A binder for this iron chaperone from Cystobacterineae faces a site of mixed chemistry, where aromatic rings and a methionine lie among serines and long, positively charged side chains. It must cover the nonpolar patches while giving nearby polar groups either a partner or access to water.

Target sequence: MATKTREPKPIDAYMASLTDPAAKKTLGALRMQLRKLLPGATETISYRMPTFKVDGNAVAGFAFFKTHCGYYPFSGGVVPVLKAELDGYTTSKSGITFLPDEPLPAKLVKKLVQARLAEIATRAKKPAVAKKKALPTRRVTDAAVKRGHRT

Starting binder, a 91-residue minibinder: QLSEEERARMLNEMAEQFMPAEILVEEYGPEYPEIVEIFEMFKKLKKKVKTYAGYKKIEKKFRELMEKALEEVEELEKEEEKKKKKKKKKQ

Predicted starting complex, target first:
Amino acid sequence: MATKTREPKPIDAYMASLTDPAAKKTLGALRMQLRKLLPGATETISYRMPTFKVDGNAVAGFAFFKTHCGYYPFSGGVVPVLKAELDGYTTSKSGITFLPDEPLPAKLVKKLVQARLAEIATRAKKPAVAKKKALPTRRVTDAAVKRGHRT
Amino acid sequence: QLSEEERARMLNEMAEQFMPAEILVEEYGPEYPEIVEIFEMFKKLKKKVKTYAGYKKIEKKFRELMEKALEEVEELEKEEEKKKKKKKKKQ
């Protein structure tokens, strides 16, 4: 704390380091949206990229790279599942690229987060009993399960 | 059976840790071959890992090497930005 190296939230330092005003505004808004979508997530830096983790699993991250921003769901499976919703966006195996003044729509970010959370929930069961629930048709998993659920 | 569960957990964690490195290779690899070299070394070592402790050791070393390389990349890009600003001022 009195040390020269630490601030309370590592993403704060990342945001302060951004000099592109559009990227700073857009990634700042994205960060606040992710806080709302992932209450209680750990905000950290992974390989110099802002990362939101839930129960040790990376769920969402973002960065600015010279001329563009990226959103990263930390899974090779999320972009393919949302292929229709991502039509018209520049995508790669790692995520979605967008210009600093063309932020991702809030509804799309929500879908990206929800798809990753559903994937994590499926994997958590898969190592032991995932075979019983091979078809993940439910969407209630992350919120209801965390609260101790309706049952 | 416990060994299968530990291996599956290890592989899931490896995949999640691996993705940030893939992002960096996509973004920096074309200009900075050392980023690619560090990543390829990690891929080779990852294939040989048999235990969770071994994985954590390799991942820690890889993270340290990549962070150092990224610091160097950031320094180089800051110097390039300074040169671009100097050129614009002269014109």
């Amino acid at each position: 704390m009195a040390t020269k190296t630490r601030e309370p939230k590592p993403i704060d330092a990342y945001m302060a380091s951004l000099t592109d005003p559009a990227a700073k505004k857009t990634l700042g808004a994205l960060r606040m949206q992710l806080r709302k979508l992932l209450p209680g997530a750990t905000e950290t830096i992974s390989y110099r990229m802002p990362t939101f983790k839930v129960d040790g699993n990376a769920v969402a991250g973002f960065a600015f790279f010279k001329t563009h921003c990226g959103y990263y769901p930390f899974s090779g499976g999320v972009v393919p599942v949302l292929k229709a919703e991502l039509d018209g966006y520049t995508t790669s195996k790692s995520g979605i690229t967008f210009l600093p003044d063309e932020p991702l729509p809030a509804k799309l970010v929500k879908k990206l987060v929800q798809a990753r959370l559903a994937e994590i929930a499926t994997r958590a069961k898969k190592p032991a009993v995932a075979k019983k629930k091979a078809l993940p048709t439910r969407r209630v998993t992350d919120a209801a399960v965390k609260r101790g659920h309706r049952t | 059976q416990l060994s299968e569960e530990e291996r599956a957990r290890m592989l899931n964690e490896m995949a999640e840790q691996f993705m940030p490195a893939e992002i960096l290779v996509e973004e920096y690899g074309p200009e900075y071959p050392e980023i690619v070299e560090i990543f390829e070394m990690f891929k080779k070592l990852k294939k040989k890992v048999k235990t969770y402790a071994g994985y954590k050791k390799i991942e820690k070393k890889f993270r340290e090497l990549m962070e150092k390389a990224l610091e160097e990349v950031e320094e180089l890009e800051k110097e390039e930005e300074k040169k671009k600003k100097k050129k614009k001022k002269k014109q």

The binder meets the target through its first and third helices. All structures and effects on binding described here are computed, not measured.

## Variant 1: L70E/E74K

In the binder's third helix, Leu70 rests against target Tyr47 and Arg48, and Glu74 forms a salt bridge with that arginine. The pair of mutations is predicted to diminish binding. Glu70 still touches both residues, but Lys74 only grazes Arg48 and the binder shifts. Losing nonpolar cover and reversing a complementary charge could each contribute.

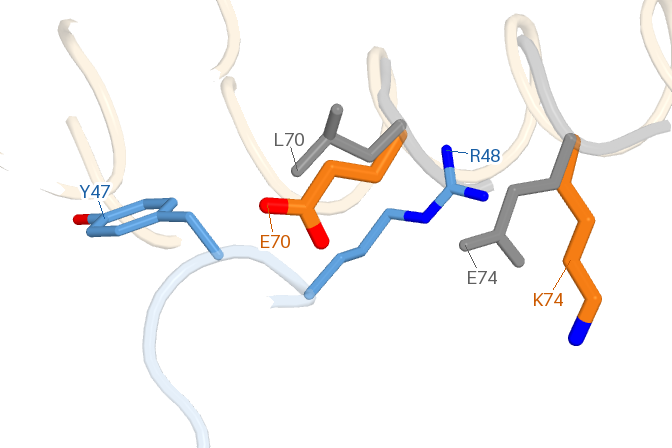
L70E/E74K near target Tyr47 and Arg48, with the old binder laid onto the new pose, old side chains gray, new ones orange and target residues blue. Only one of the repeated predictions is pictured each time, with dashes for its possible hydrogen bonds; only those that persist from model to model count as bonds in the text.

## Variant 2: E27K/E77Y

Binder Glu27, in the first helix, touches target Phe65 and hydrogen-bonds to His68, while Glu77 pairs with target Lys66. Predicted binding weakens. Lys27 keeps the glutamate's contacts, whereas Tyr77 touches Lys66 without a salt bridge. Removing acids beside a basic surface may be the cost.

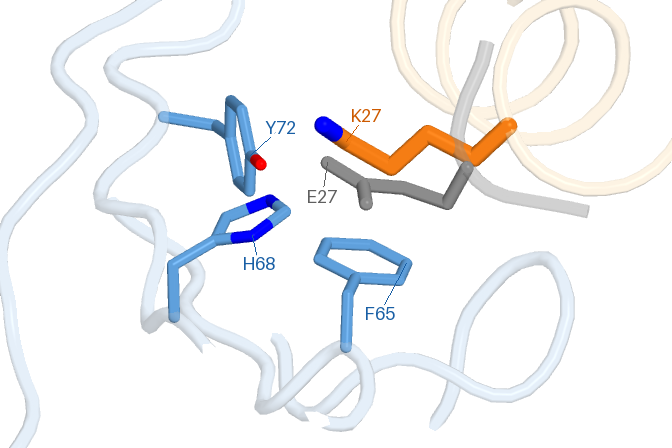
E27K with target Phe65, His68 and Tyr72.

## Variant 3: E27H/L70K

These mutations replace the binder's Glu27, beside target Phe65 and His68, and its Leu70, against target Tyr47 and Arg48. They are predicted to diminish binding sharply. No reliable binding geometry emerges, so repulsion between Lys70 and Arg48 is only a conjecture.

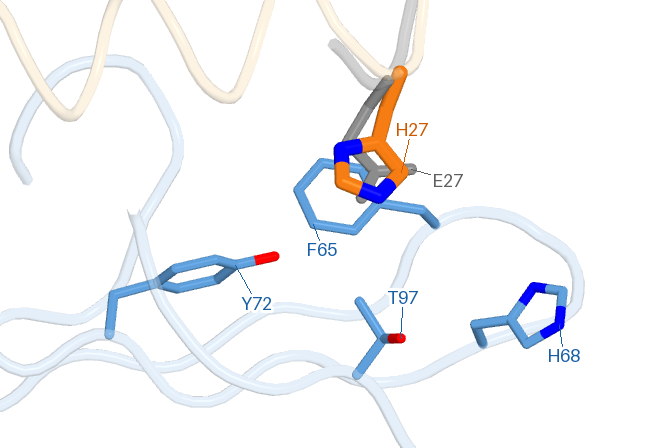
E27H with target Phe65, His68, Tyr72 and Thr97.

## Variant 4: F62W/L70Q

Binder Phe62 and Leu70 both lie against target Tyr47, with the leucine also reaching Arg48. Modelled binding declines. Trp62 and Gln70 keep those partners, but the binder moves and its Glu67 loses a salt bridge to Arg48. A larger ring or a more polar side chain may unsettle the fit.

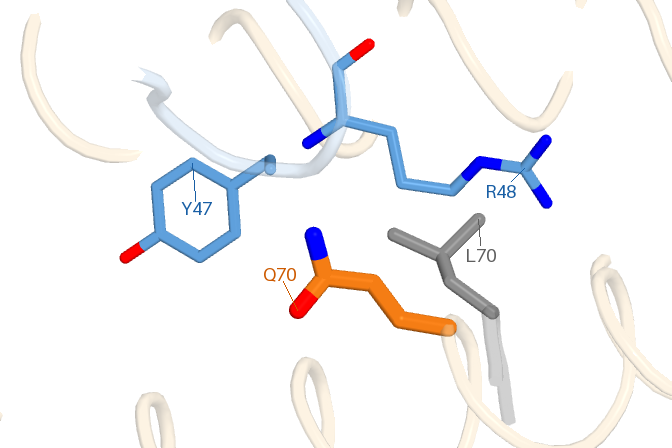
L70Q near target Tyr47 and Arg48, with the old binder laid onto the new pose.

## Variant 5: I23V/L45Y

Binder Ile23 nestles among target Met49, Phe65, Tyr72 and Ser94, while Leu45, in the second helix, has no lasting target contact. Predicted binding is essentially unchanged. Val23 gives up only Ser94 and Tyr45 stays off the interface, suggesting that isoleucine's full bulk is unnecessary.

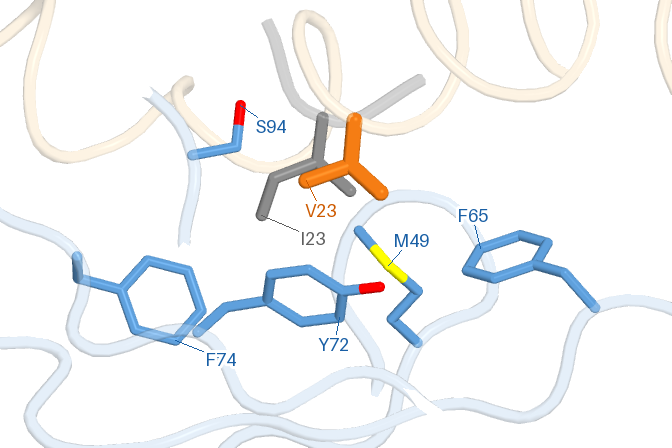
I23V with target Met49, Phe65, Tyr72, Phe74 and Ser94.

## Variant 6: N12E/L24M

In the binder's first helix, Asn12 makes no persistent contact and Leu24 touches target Tyr47 and Met49. This variant is predicted to boost binding, and both mutations are carried forward. Met24 bridges Met49 and Phe65, while binder Ala21 now meets Tyr47. Methionine's flexible chain may suit this patch, although Glu12, still without a partner, could help through its charge.

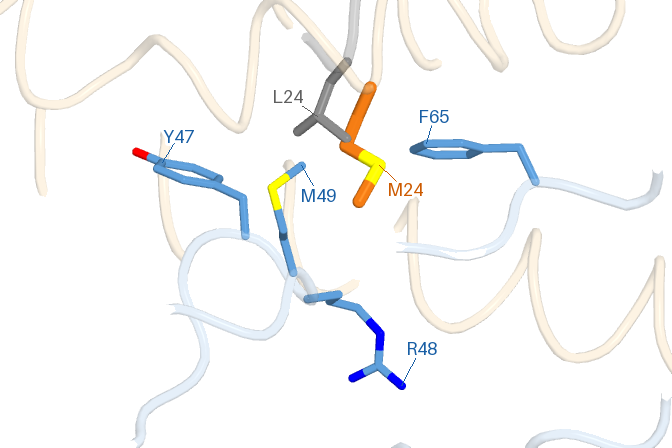
L24M with target Tyr47, Arg48, Met49 and Phe65.

## Variant 7: Y28E/E71Q

Binder Tyr28 leans on target Phe65, and Glu71 on target Arg48. Against the best design so far, predicted binding falls steeply. The complex is too uncertain to assign contacts, but replacing a ring with a charge beside Phe65 is a plausible liability.

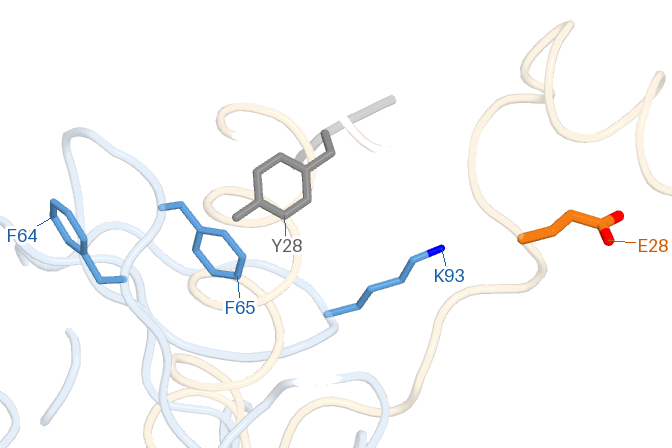
Y28E near target Phe64, Phe65 and Lys93, with the variant laid onto the earlier design's pose.

## Variant 8: P20Q/E81Q

Binder Pro20 sits among target Ser46, Tyr47, Met49 and Phe74, while Glu81 brushes target Thr19. The mutations leave predicted binding about level. In a shifted complex, Gln20 retains only the aromatic partners and Gln81 grazes target Lys66. A new hydrogen bond from binder Gln17 to Tyr47 may compensate.

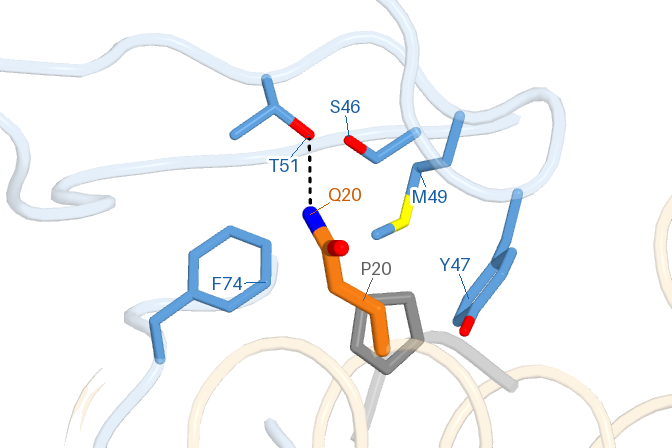
P20Q with target Ser46, Tyr47, Met49, Thr51 and Phe74.

## Variant 9: A21L/R63Q

Binder Ala21 and Arg63 contact target Tyr47 from different helices. Replacing them is predicted to diminish binding. Both new residues still touch the ring, but binder Phe62 loses it, and Pro20 loses target Ser46. The bulkier leucine may crowd its neighbors.

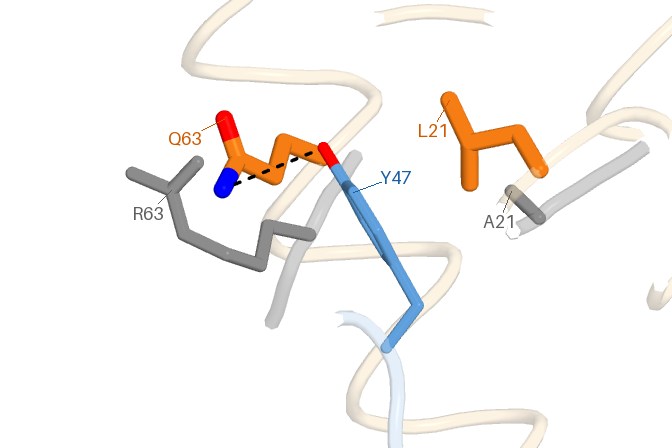
R63Q and A21L with target Tyr47.

## Variant 10: F62Y/L70A

Both Phe62 and Leu70 of the binder cover target Tyr47, and Leu70 also meets Arg48. Computed binding weakens. Tyr62 scarcely reaches Tyr47, Ala70 scarcely reaches Arg48, and the displaced binder loses Met24's contacts with target Met49 and Phe65. Alanine may be too small to support this arrangement.

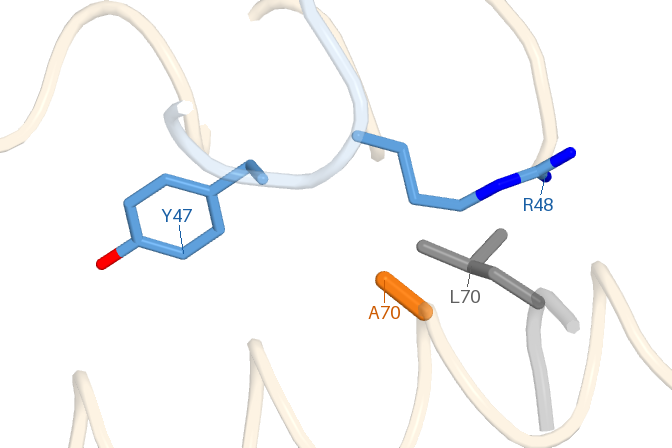
L70A with target Tyr47 and Arg48.

## Variant 11: Q17V/E27M

Binder Gln17 skims target Tyr47, while Glu27 touches target Phe65 and hydrogen-bonds to His68. The prediction is for diminished binding. Val17 remains marginal, the binder shifts, and Met27 keeps only Phe65. The missing hydrogen bond is a likely contributor.

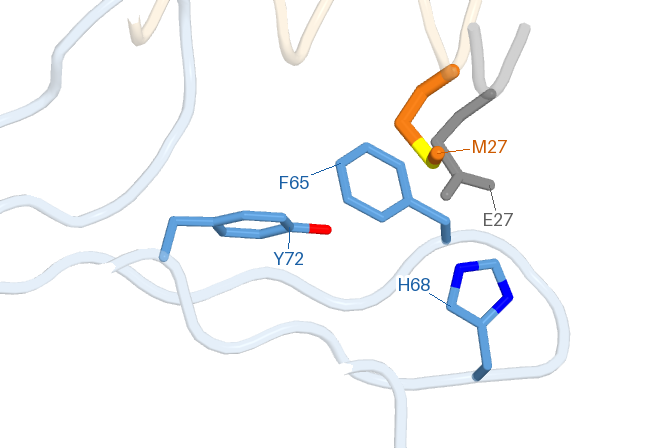
E27M with target Phe65, His68 and Tyr72.

## Variant 12: E71D/E77R

In the binder's third helix, Glu71 touches target Arg48 and Glu77 touches target Lys66. Predicted binding hardly moves. Asp71 forms a salt bridge with Arg48, perhaps offsetting Arg77's near loss of contact with Lys66.

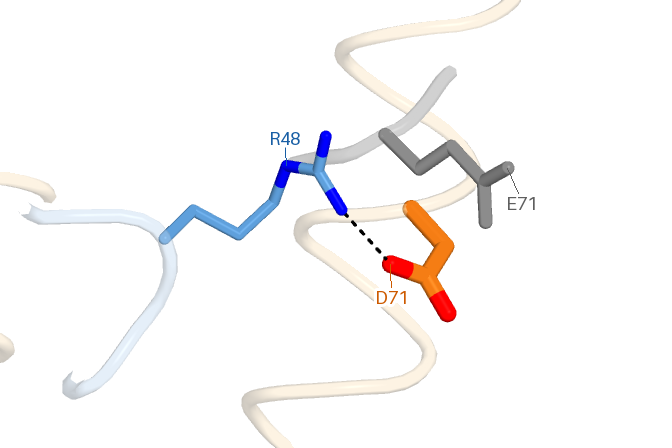
E71D with target Arg48.

## Variant 13: E27N/R63M

Binder Glu27 lies against target Phe65 and bonds to His68, and Arg63 rests on target Tyr47. Modelled binding holds steady. The binder shifts and Met63 almost leaves Tyr47, but Asn27 keeps Phe65 and hydrogen-bonds to both His68 and Tyr72. A neutral amide appears able to stand in for the acid.

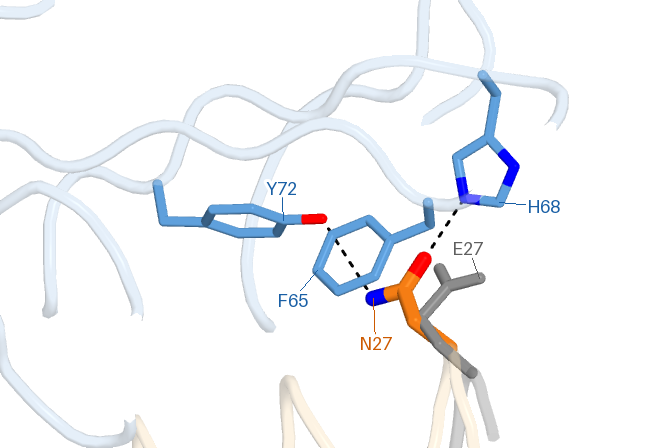
E27N with target Phe65, His68 and Tyr72.

## Variant 14: P20E/F62L

Binder Pro20 contacts target Ser46, Tyr47, Met49 and Phe74, and Phe62 shares Tyr47. No appreciable change in binding is predicted. Glu20 hydrogen-bonds to Ser46 and keeps the aromatic contacts, while Leu62 barely reaches Tyr47. New polar links, including a salt bridge from binder Glu22 to target Lys93, may balance the lost packing.

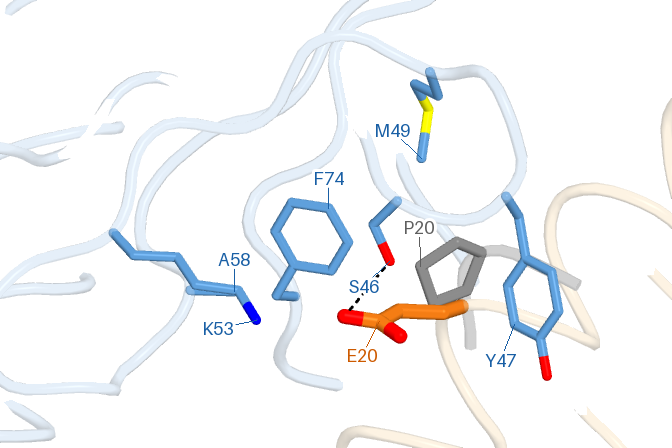
P20E with target Ser46, Tyr47, Met49, Lys53, Ala58 and Phe74.

## Variant 15: M24T/E80Q

Binder Met24 spans target Met49 and Phe65, and Glu80 forms a salt bridge with target Lys66. A large drop in binding is predicted. Thr24 trades its nonpolar contacts for a hydrogen bond to the target's Tyr47 backbone, and Gln80 only brushes Lys66. Threonine is probably too short and polar for this patch, though the mutations are not tested separately.

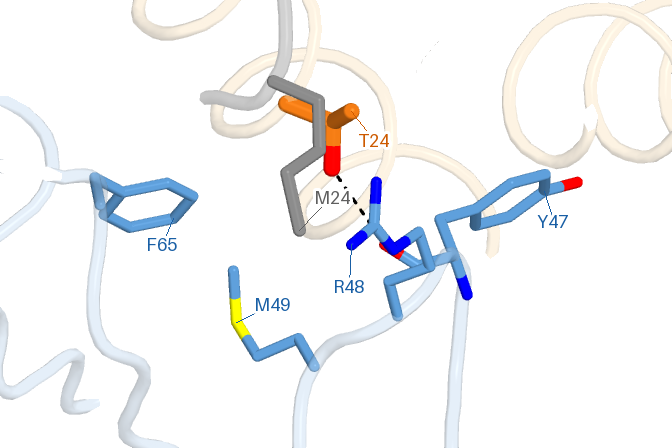
M24T with target Tyr47, Arg48, Met49 and Phe65.

## Variant 16: I23A/E67D

Binder Ile23 now touches target Met49, Tyr72 and Ser94, while Glu67 rests on target Tyr47 and hydrogen-bonds to its backbone. Shortening both is predicted to boost binding, and this becomes the best design so far. Ala23 touches only Tyr72, and Asp67 just skims Tyr47 and Arg48. These sparser contacts do not explain the gain.

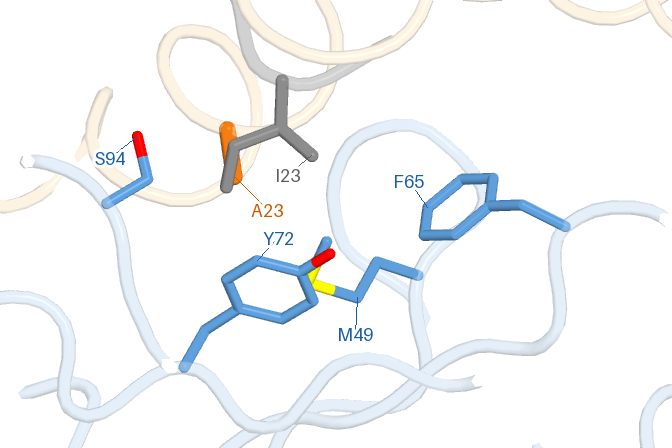
I23A with target Met49, Phe65, Tyr72 and Ser94.

## Variant 17: E27N/E80K

Binder Glu27 touches target Phe65 and bonds to His68, while Glu80 pairs with target Lys66. Predicted binding improves, and both mutations are kept. Asn27 preserves the glutamate's contacts, but Lys80 puts a like charge near Lys66. The benefit may arise elsewhere, as binder Glu12 gains a salt bridge to target Arg123, Glu16 meets Phe74 and Met19 meets Pro73.

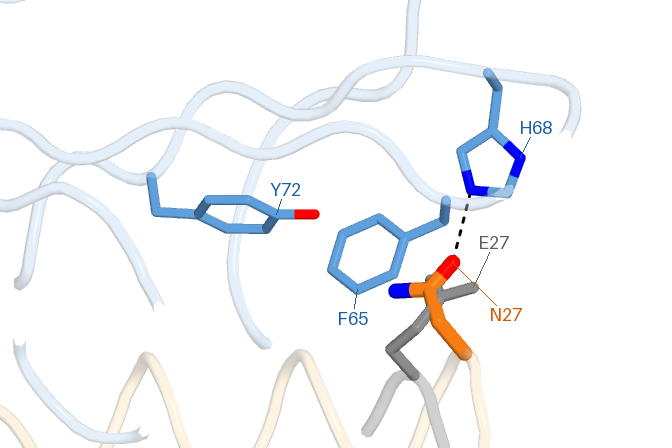
E27N with target Phe65, His68 and Tyr72.

## What this target asks of a binder

The best design overall carries N12E/I23A/L24M/E27N/E67D/E80K. It has a confidently modelled interface and is predicted to bind far better than the starting binder.

Final sequence: QLSEEERARMLEEMAEQFMPAEAMVENYGPEYPEIVEIFEMFKKLKKKVKTYAGYKKIEKKFRELMDKALEEVEELEKEKEKKKKKKKKKQ

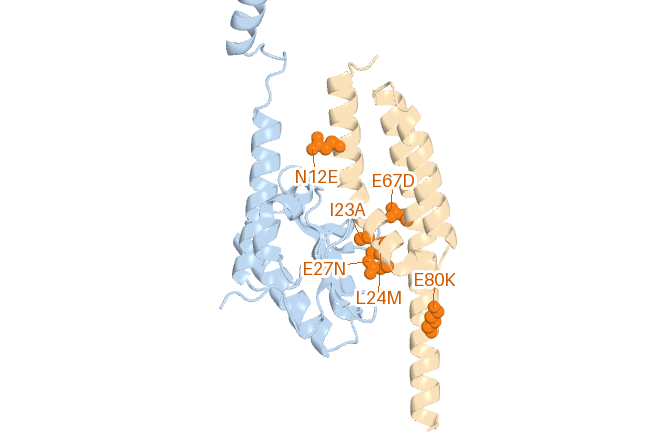
The final complex, with the target pale blue, the binder pale orange and side chains that differ from the start as orange spheres.

The predictions favor a nonpolar center on the binder's first helix: Met19 and Pro20 against target Phe74, a long, flexible Met24 across Met49 and Phe65, and aromatic Tyr28 on Phe65. Small side chains suffice at binder positions 21 and 23. From the third helix, Phe62, Arg63, Met66 and Leu70 cover target Tyr47.

At the rim, the models favor a hydrogen-bonding residue such as asparagine or glutamate at binder position 27, facing target His68, and Glu26 bonded to target Ser92 and Ser94. Binder acids meet the target's bases: Glu12 and Glu16 at Arg123, Glu16 also at Arg116, Glu74 at Arg48, and Glu31 and Glu77 at Lys66. Not every salt bridge seems necessary, since positions 77 and 80 accept positive charge in some combinations.

Because mutations come in pairs, the cautions are inferences. The predictions argue against replacing binder Leu70 with a small or polar residue, enlarging Ala21, putting threonine at 24 or an acid at 28, and placing lysine, histidine or methionine at 27.